# Antibody Fv designs against a LytTR family transcriptional regulator from Chitinophagaceae

Target sequence: MYKKAFFFRQDRQLKKINLEEIIYLEAKKNYTKLYTANGSYIARISLVEAMKLLPEGKFLRVHRSYAVAADHIDVVKRDGILLASLPVEVPVSRIYYGSFTKQFTILDSADIDTGKKRTINARERRR

Starting Fv, with heavy chain (HC) and light chain (LC) each numbered sequentially: VH: DVQLKQSGPGLVQPSQSLSITCTVSGFSRTNYMMHWVRQSPGKGLEWLGVIINERVTLYNAAFISRLTISKDNSKSQVFFKMNSLQANDTGIYYCGRGHFFGAMYYWGQGTSVTVSS VL: DIQMTQTTSSLSASLGDRVTISCRASQDILGDLNWYQQKPDGTVKLLIYYASKLHSGVPSRFSGSGSGTDYSLTISNLEQEDIATYFCQQDLRQPPTFGGGTKLEIK

In silico complex, binder last:
């Protein structure tokens, strides 16, 4: 079943959030902070558990403490991701870099011909 | 180096409007967030709102009925307008460029506003 | 709203002293706490973000610590230029809210 929205508790009410509104997530111990263009919200769920509820492929774990919505990525740098929807850069840890970039289709003949997975790196893509 | 320069002093009569312009220099990107905060004797520092982009602004609920924040990216300017000022609106008004909702890395010099009772 | 409390409104210390300024939140703010310095002329600077991370260009004699509801700012080796009012601020929940400030004076 496709989930289009979540509900979470806020001030003794249930707040609806559409999955398309979620731009990135930040781990806060056993809570997850959800960032949208219209504000941020805190949910009583760990990042690990929140990722299990999210549709596969739509959100990428990029750091121990961060996940990003793939549709909101603008630029992937070695140590950060620039977002299209917010003027922020989300940290990327080296441990996660190779794992999440495997999901990208990269228009580079070296990535096609060798079957080798290459991480996105601005310096490697310069002419 | 990032600089935030606020327009001149705000002298306001009761029930009139306050307008402040915050001009950004030293940064070429147009996609930035701008917070507004005031400092008053009665309530100290209060967050007033943030403009996230040209389409989206978030306001403190206490001010939403009389506060408008907008921006002009071509001029690197953010505009603050608050209507119906009263004596308890007297204070120093700051713009600030911040990381996410609430943290302000760079502050304007402040605009002192006095409203007679 | 989350209430931020700085119970010490004024503090005097000597040059070279180690000074600690306290801040308490009305609920757990999960480390989303910032410290600001307001000079007597009204200029304001960010010192510390995420409770303990030093903002670029801030002298290393400033440090932040704490978790949960209790946080502190420490100034080691106090200097004349540290005369200011220091404010804490939470940014976990909207609206972000500030402590009442602690004015630091040199004896």
């Amino acid at each position: 079943m496709y989930k289009k929205a979540f509900f979470f508790r806020q001030d003794r009410q249930l707040k609806k959030i559409n999955l398309e509104e979620i731009i990135y997530l930040e781990a806060k111990k056993n809570y997850t902070k959800l960032y949208t263009a219209n504000g941020s919200y805190i949910a009583r769920i760990s990042l690990v558990e929140a990722m299990k509820l999210l549709p596969e492929g739509k959100f990428l774990r990029v750091h121990r403490s961060y996940a990003v919505a793939a549709d909101h990525i603008d630029v992937v740098k070695r140590d950060g991701i620039l977002l299209a929807s917010l003027p922020v850069e989300v940290p990327v840890s080296r441990i996660y870099y190779g794992s999440f970039t495997k999901q990208f289709t990269i228009l580079d003949s070296a990535d096609i011909d060798t079957g080798k997975k290459r991480t996105i790196n601005a310096r490697e893509r310069r002419r | 180096d990032v600089q935030l320069k606020q327009s001149g002093p705000g002298l306001v009569q009761p029930s009139q409007s306050l307008s402040i312009t915050c001009t950004v220099s030293g940064f070429s990107r147009t996609n930035y967030m701008m917070h507004w905060v005031r400092q008053s004797p009665g309530k100290g520092l209060e967050w007033l709102g943030v403009i996230i982009n040209e389409r989206v602004t978030l306001y403190n609920a206490a001010f939403i009925s009389r506060l408008t924040i907008s921006k002009d990216n071509s001029k690197s300017q953010v505009f603050f307008k608050m209507n119906s000022l009263q004596a308890n609106d007297t204070g120093i008004y700051y713009c600030g460029r911040g990381h996410f909702f609430g943290a302000m890395y760079y502050w304007g010099q402040g605009t002192s506003v006095t409203v007679s009772s | 709203d989350i209430q931020m409390t700085q119970t010490t409104s004024s503090l005097s210390a000597s040059l070279g002293d180690r000074v600690t300024i306290s801040c308490r939140a009305s609920q757990d703010i999960l480390g989303d706490l910032n410290w600001y310095q307001q000079k007597p002329d009204g200029t304001v600077k960010l010192l510390i973000y995420y409770a303990s991370k030093l903002h670029s260009g801030v002298p290393s004699r400033f440090s932040g610590s704490g978790s949960g509801t209790d946080y502190s700012l420490t100034i080691s080796n106090l200097e004349q230029e540290d005369i200011a009012t220091y404010f804490c601020q939470q940014d976990l929940r909207q609206p972000p809210t500030f402590g009442g400030g602690t004015k630091l004076e040199i004896k």

All structures and binding effects here are computed and would need confirmation by experiment.

## Design 1: HC Y32F + HC F101Y

Predicted affinity is lower than for the starting Fv, which remains the reference. The changes remove a hydroxyl from CDR-H1 and add one to CDR-H3. Neither Fv docks reliably, so contacts cannot explain the difference.

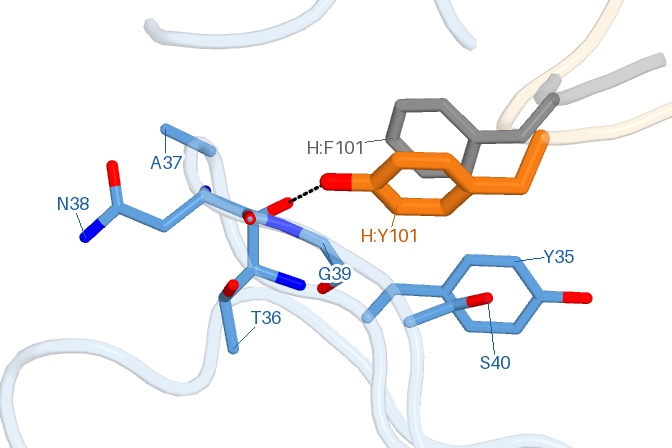
HC F101Y near target Y35, G39 and S40, with the old side chain gray, the new one orange and target residues blue. Here and below, any dashes link polar atoms that lie close in one sampled model; the text goes by what most predictions agree on, which may be fewer bonds.

## Design 2: HC N31I + HC F101V + LC D32E

The modelled interaction gets weaker. Branched aliphatic side chains replace an amide and a ring, and an acidic side chain lengthens. The binding mode is still unresolved, leaving the cause unknown.

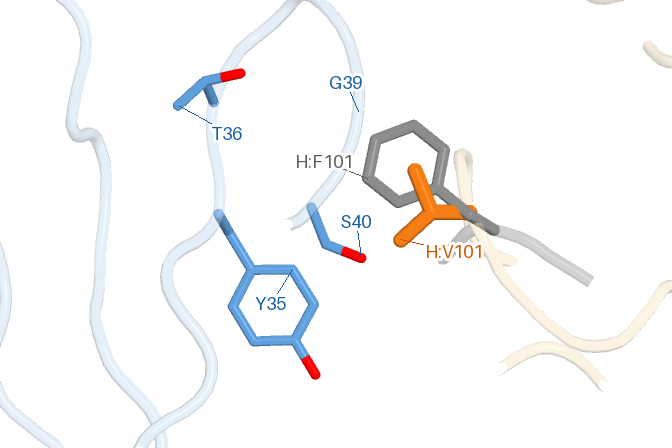
HC F101V beside target Y35, T36, G39 and S40.

## Design 3: HC Y32F + LC G31D

The modelled interface improves, and this design becomes the reference. A well-defined complex emerges, with LC D31 in CDR-L1 forming a salt bridge to target K29 and HC F32 grazing target P87. Charge pairing plausibly helps orient the Fv, although neither change is tested alone.

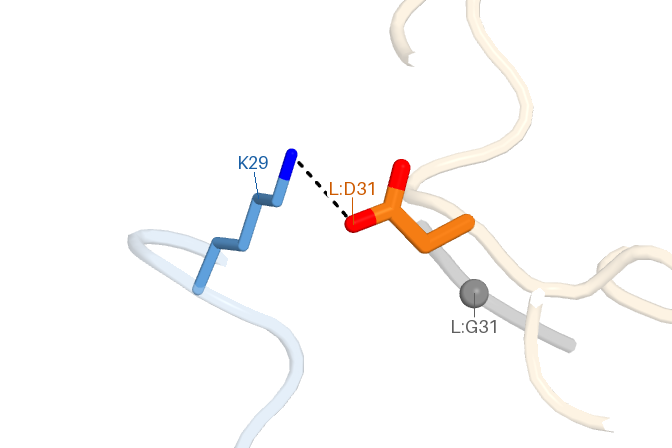
LC G31D with target K29.

## Design 4: HC N31D + HC F101Y

Predicted affinity is lower. In the reference, HC N31 rests against target P87 and HC F101 against target Y35, but the new Fv has no reliable placement. A charge beside the nonpolar proline may be unfavorable, though the tyrosine could also contribute.

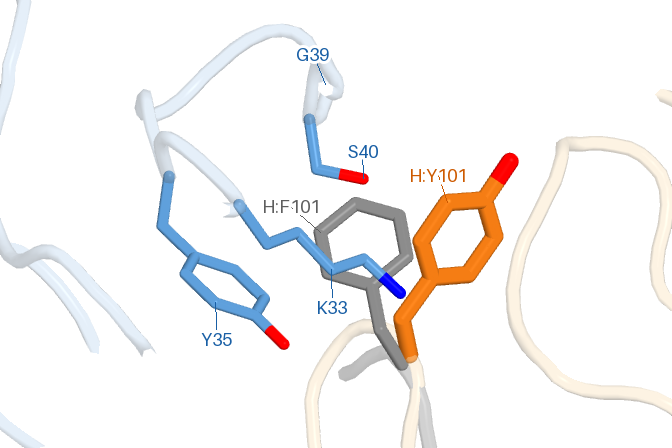
HC F101Y among target K33, Y35, G39 and S40.

## Design 5: HC I52Y + HC N53K + LC R93K

The modelled interface deteriorates sharply, and docking becomes uncertain. In the reference, HC I52 lightly contacts target A37, L86 and P87, HC N53 brushes target S85, and LC R93 lies against target Q10 and I42. The larger CDR-H2 side chains may crowd the target loops.

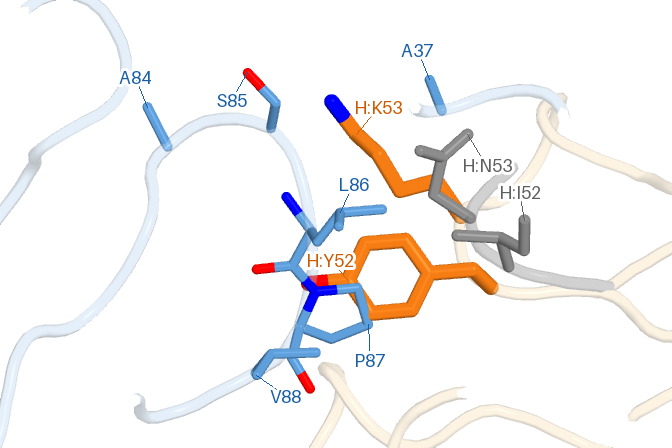
HC I52Y + HC N53K, overlaid on the reference pose, near target A37 and S85 to V88.

## Design 6: LC L30A + LC D32T

The modelled interaction gets much weaker. LC L30 packs against target K28 and Y31 in the reference, while LC D32 forms salt bridges with target K28 and K33. Removing both nonpolar bulk and negative charge probably explains why no dependable complex remains.

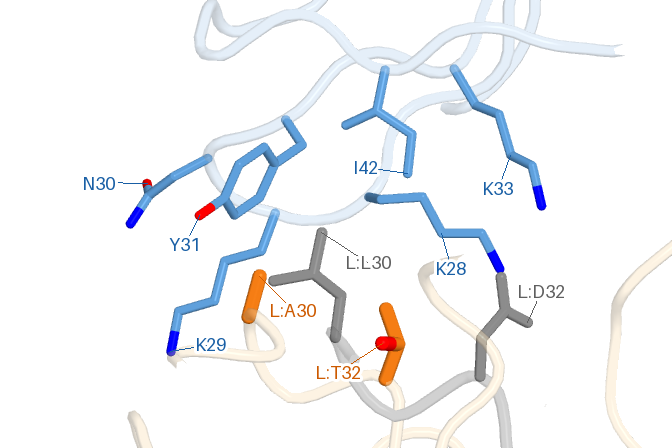
LC L30A + LC D32T facing target K28, Y31, K33 and I42.

## Design 7: HC V56Y + HC L58T + HC F100L

Predicted affinity is lower, and the Fv cannot be placed with confidence. In the reference, HC V56 skims target A37 and N38, HC L58 leans on target N38, and HC F100 covers target Y35 and G39. Which change disturbs this surface is unclear.

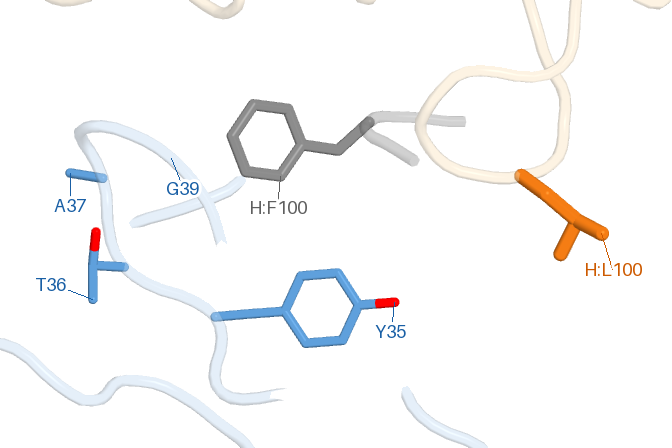
HC F100L, overlaid on the reference pose, near target Y35, T36, A37 and G39.

## Design 8: HC I52L + HC V56N + HC F101Y

The modelled interaction gets stronger, and all three changes are carried forward. HC L52 packs against target A37 and L86, which isoleucine only grazed, while HC N56 touches target A37 lightly. HC Y101 retains the contact with target Y35 and adds packing and hydrogen bonds at the backbone of target G39 and S40.

Tyrosine suits a site offering both a ring and exposed backbone. Designs 1 and 4 also contain it, however, so any benefit appears to depend on the accompanying residues.

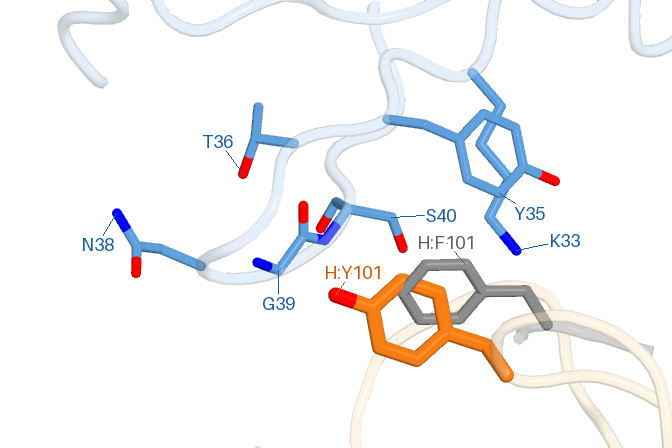
HC F101Y with target Y35, T36, N38, G39 and S40.

## Design 9: HC F100L + LC D91L

The modelled interface deteriorates. HC F100 packs against target Y35 and L86 in the reference, whereas leucine only just reaches target Y24. LC L91 keeps the backbone hydrogen bond to target K33, but neighboring LC L92 loses its own. Removing an acid near that lysine may unsettle the fit.

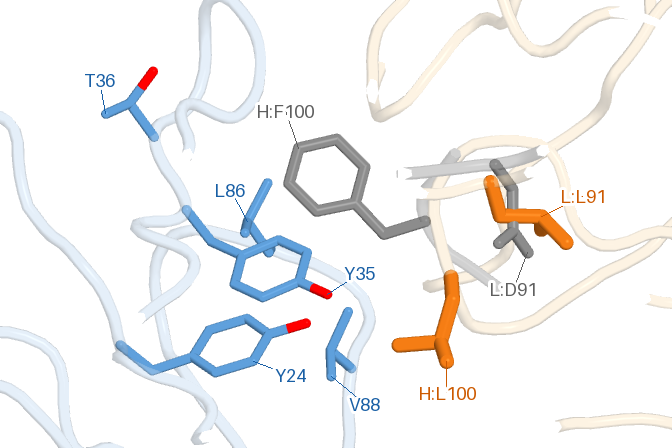
HC F100L + LC D91L, with target Y24, Y35, L86 and V88.

## Design 10: HC L58I + LC D32W

Predicted affinity is far lower, with no trustworthy docking. Tryptophan cannot reproduce the salt bridge from LC D32 to target K28, a likely cause. Isoleucine may also fit target N38 less well than HC L58 does.

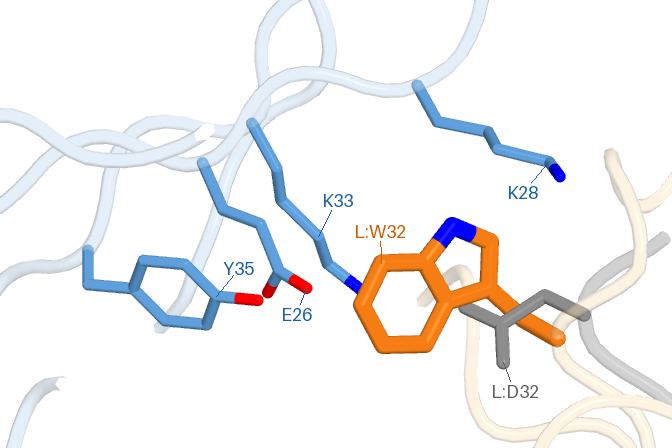
LC D32W near target E26, K28, K33 and Y35.

## Design 11: HC F100L + LC P96L

The modelled interface improves, making this the reference. HC L100 now nestles among target Y24, Y35 and V88, where phenylalanine met Y35 and L86. HC Y101 gains hydrogen bonds to the backbone of target T36 and A37, and LC R93 shifts from target I42 to Q10.

LC position 96 has no persistent target contact before or after. Since HC F100L also appears in designs 7 and 9, LC L96 may help indirectly by adjusting the loops.

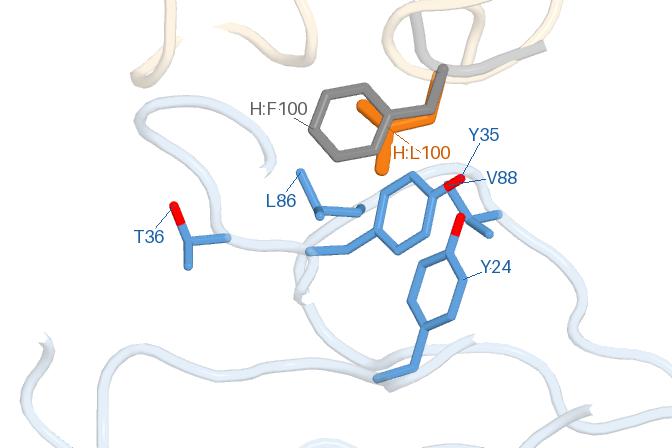
HC F100L among target Y24, Y35, L86 and V88.

## Design 12: HC M33S + LC D32L

The modelled interaction gets markedly weaker. Serine gives up the packing of HC M33 against target P87 and V88. LC L32 still touches target K28 but cannot form the aspartate's salt bridges with target K28 and K33. New packing by HC N56, H99 and L100, on target A37, V88 and P87 respectively, apparently fails to compensate.

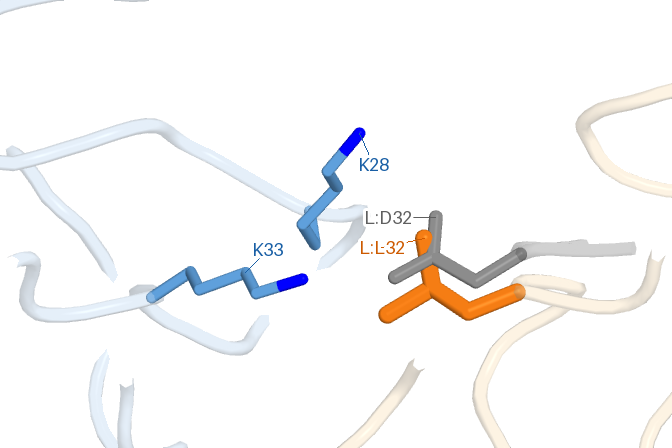
LC D32L beside target K28 and K33.

## Design 13: HC L58H + HC L100N + LC D91N

Predicted affinity is much lower, and the complex is no longer well defined. Asparagine probably suits the nonpolar patch of target Y24, Y35 and V88 poorly. The other changes alter the HC residue resting on target N38 and neutralize the LC residue whose backbone binds target K33.

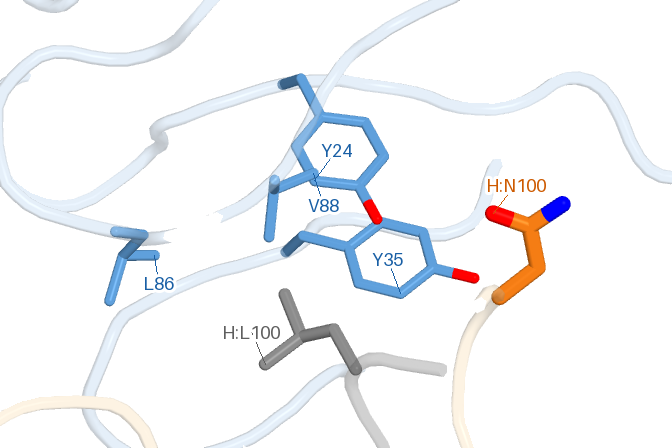
HC L100N, overlaid on the reference pose, with target Y24, Y35, L86 and V88.

## Design 14: HC M33I + LC R93L

The modelled interaction gets stronger, and this design becomes the reference. HC I33 keeps methionine's packing on target P87 but not V88. LC L93 trades arginine's packing on target Q10 and salt bridge with target D11 for slight contact with target S40 and I42. HC N56 settles against target A37, while LC L92 leaves target I42. These mostly lost contacts do not readily explain the gain.

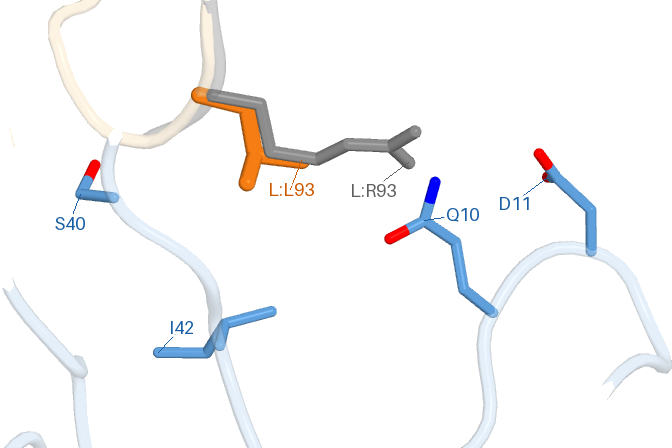
LC R93L with target Q10, D11, S40 and I42.

## Design 15: HC L58R + HC Y101V

The modelled interface deteriorates greatly, leaving the placement uncertain. Valine lacks the ring and hydroxyl of HC Y101, which packs against target Y35, G39 and S40 and hydrogen-bonds to the backbone of target T36, A37 and G39. That loss is a plausible cause, although arginine also replaces the leucine against target N38.

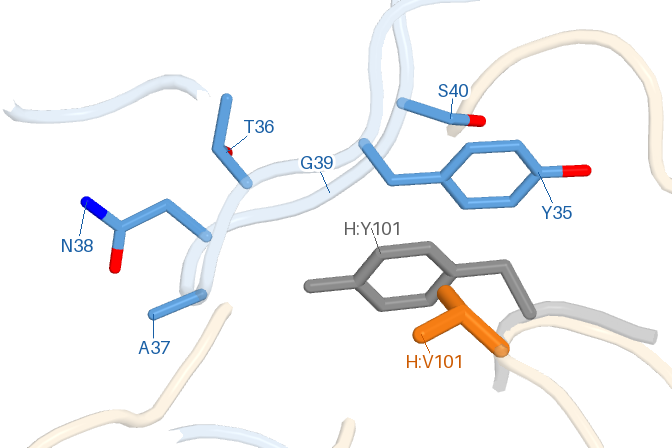
HC Y101V alongside target Y35 to S40.

## Design 16: HC R29K + HC Y101G + LC L92H

Predicted affinity is far lower, and no reliable complex forms. In the reference, HC R29 only brushes target P87, and LC L92 binds target K33 through its backbone. Deleting the extensively engaged HC Y101 side chain therefore seems the likeliest cause.

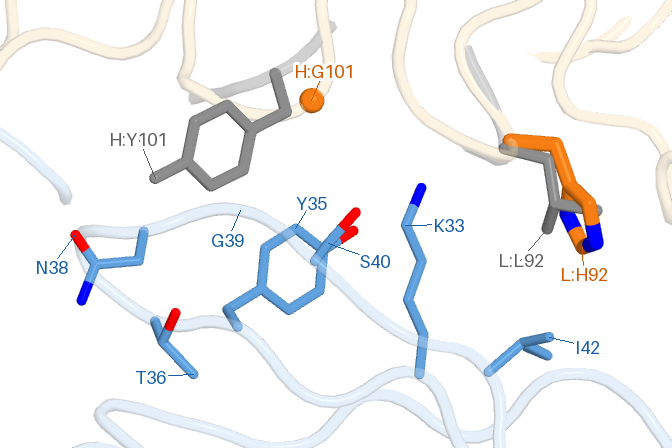
HC Y101G + LC L92H, overlaid on the reference pose, near target K33, Y35, G39, S40 and I42.

## Final design

Design 14 is the best overall, with a confidently modelled interface and much higher predicted affinity than the starting Fv. It carries HC Y32F + M33I + I52L + V56N + F100L + F101Y and LC G31D + R93L + P96L.

Final sequence: VH: DVQLKQSGPGLVQPSQSLSITCTVSGFSRTNFIMHWVRQSPGKGLEWLGVILNERNTLYNAAFISRLTISKDNSKSQVFFKMNSLQANDTGIYYCGRGHLYGAMYYWGQGTSVTVSS VL: DIQMTQTTSSLSASLGDRVTISCRASQDILDDLNWYQQKPDGTVKLLIYYASKLHSGVPSRFSGSGSGTDYSLTISNLEQEDIATYFCQQDLLQPLTFGGGTKLEIK

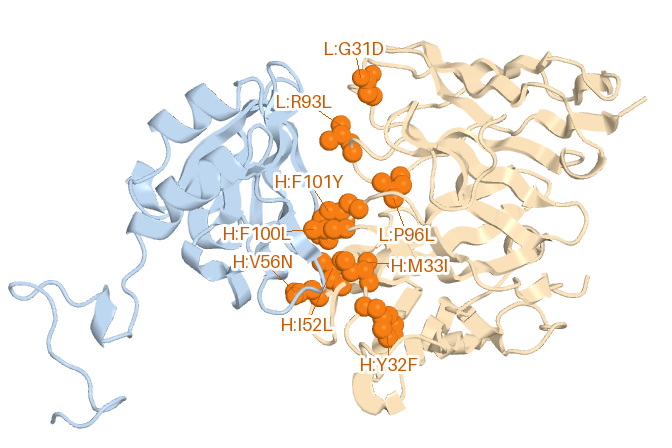
The final complex, with the target pale blue, the Fv pale orange and side chains that differ from the start as orange spheres.

## What the predictions favor

The predictions favor tyrosine at HC 101, packing on target Y35 and hydrogen-bonding to the adjacent loop backbone. Beside it, HC 100 suits a nonpolar side chain against target Y24, Y35 and V88, with leucine favored only in the right context. Aliphatic HC I33 and L52 cover target P87, A37 and L86, and HC L58 rests on target N38.

The lysine-rich patch favors aspartate at LC 32, pairing with target K28 and K33, next to nonpolar LC L30. The backbones of LC D91 and L92 bind target K33, while polar LC Q94 and HC N53 hydrogen-bond to target S40 and S85, respectively. The salt bridge from LC R93 to target D11 appears dispensable.

The models argue against replacing LC D32, D91 or HC L58, shrinking HC Y101, or making HC 33 or 100 small and polar. Because every design combines changes, these preferences remain inferences.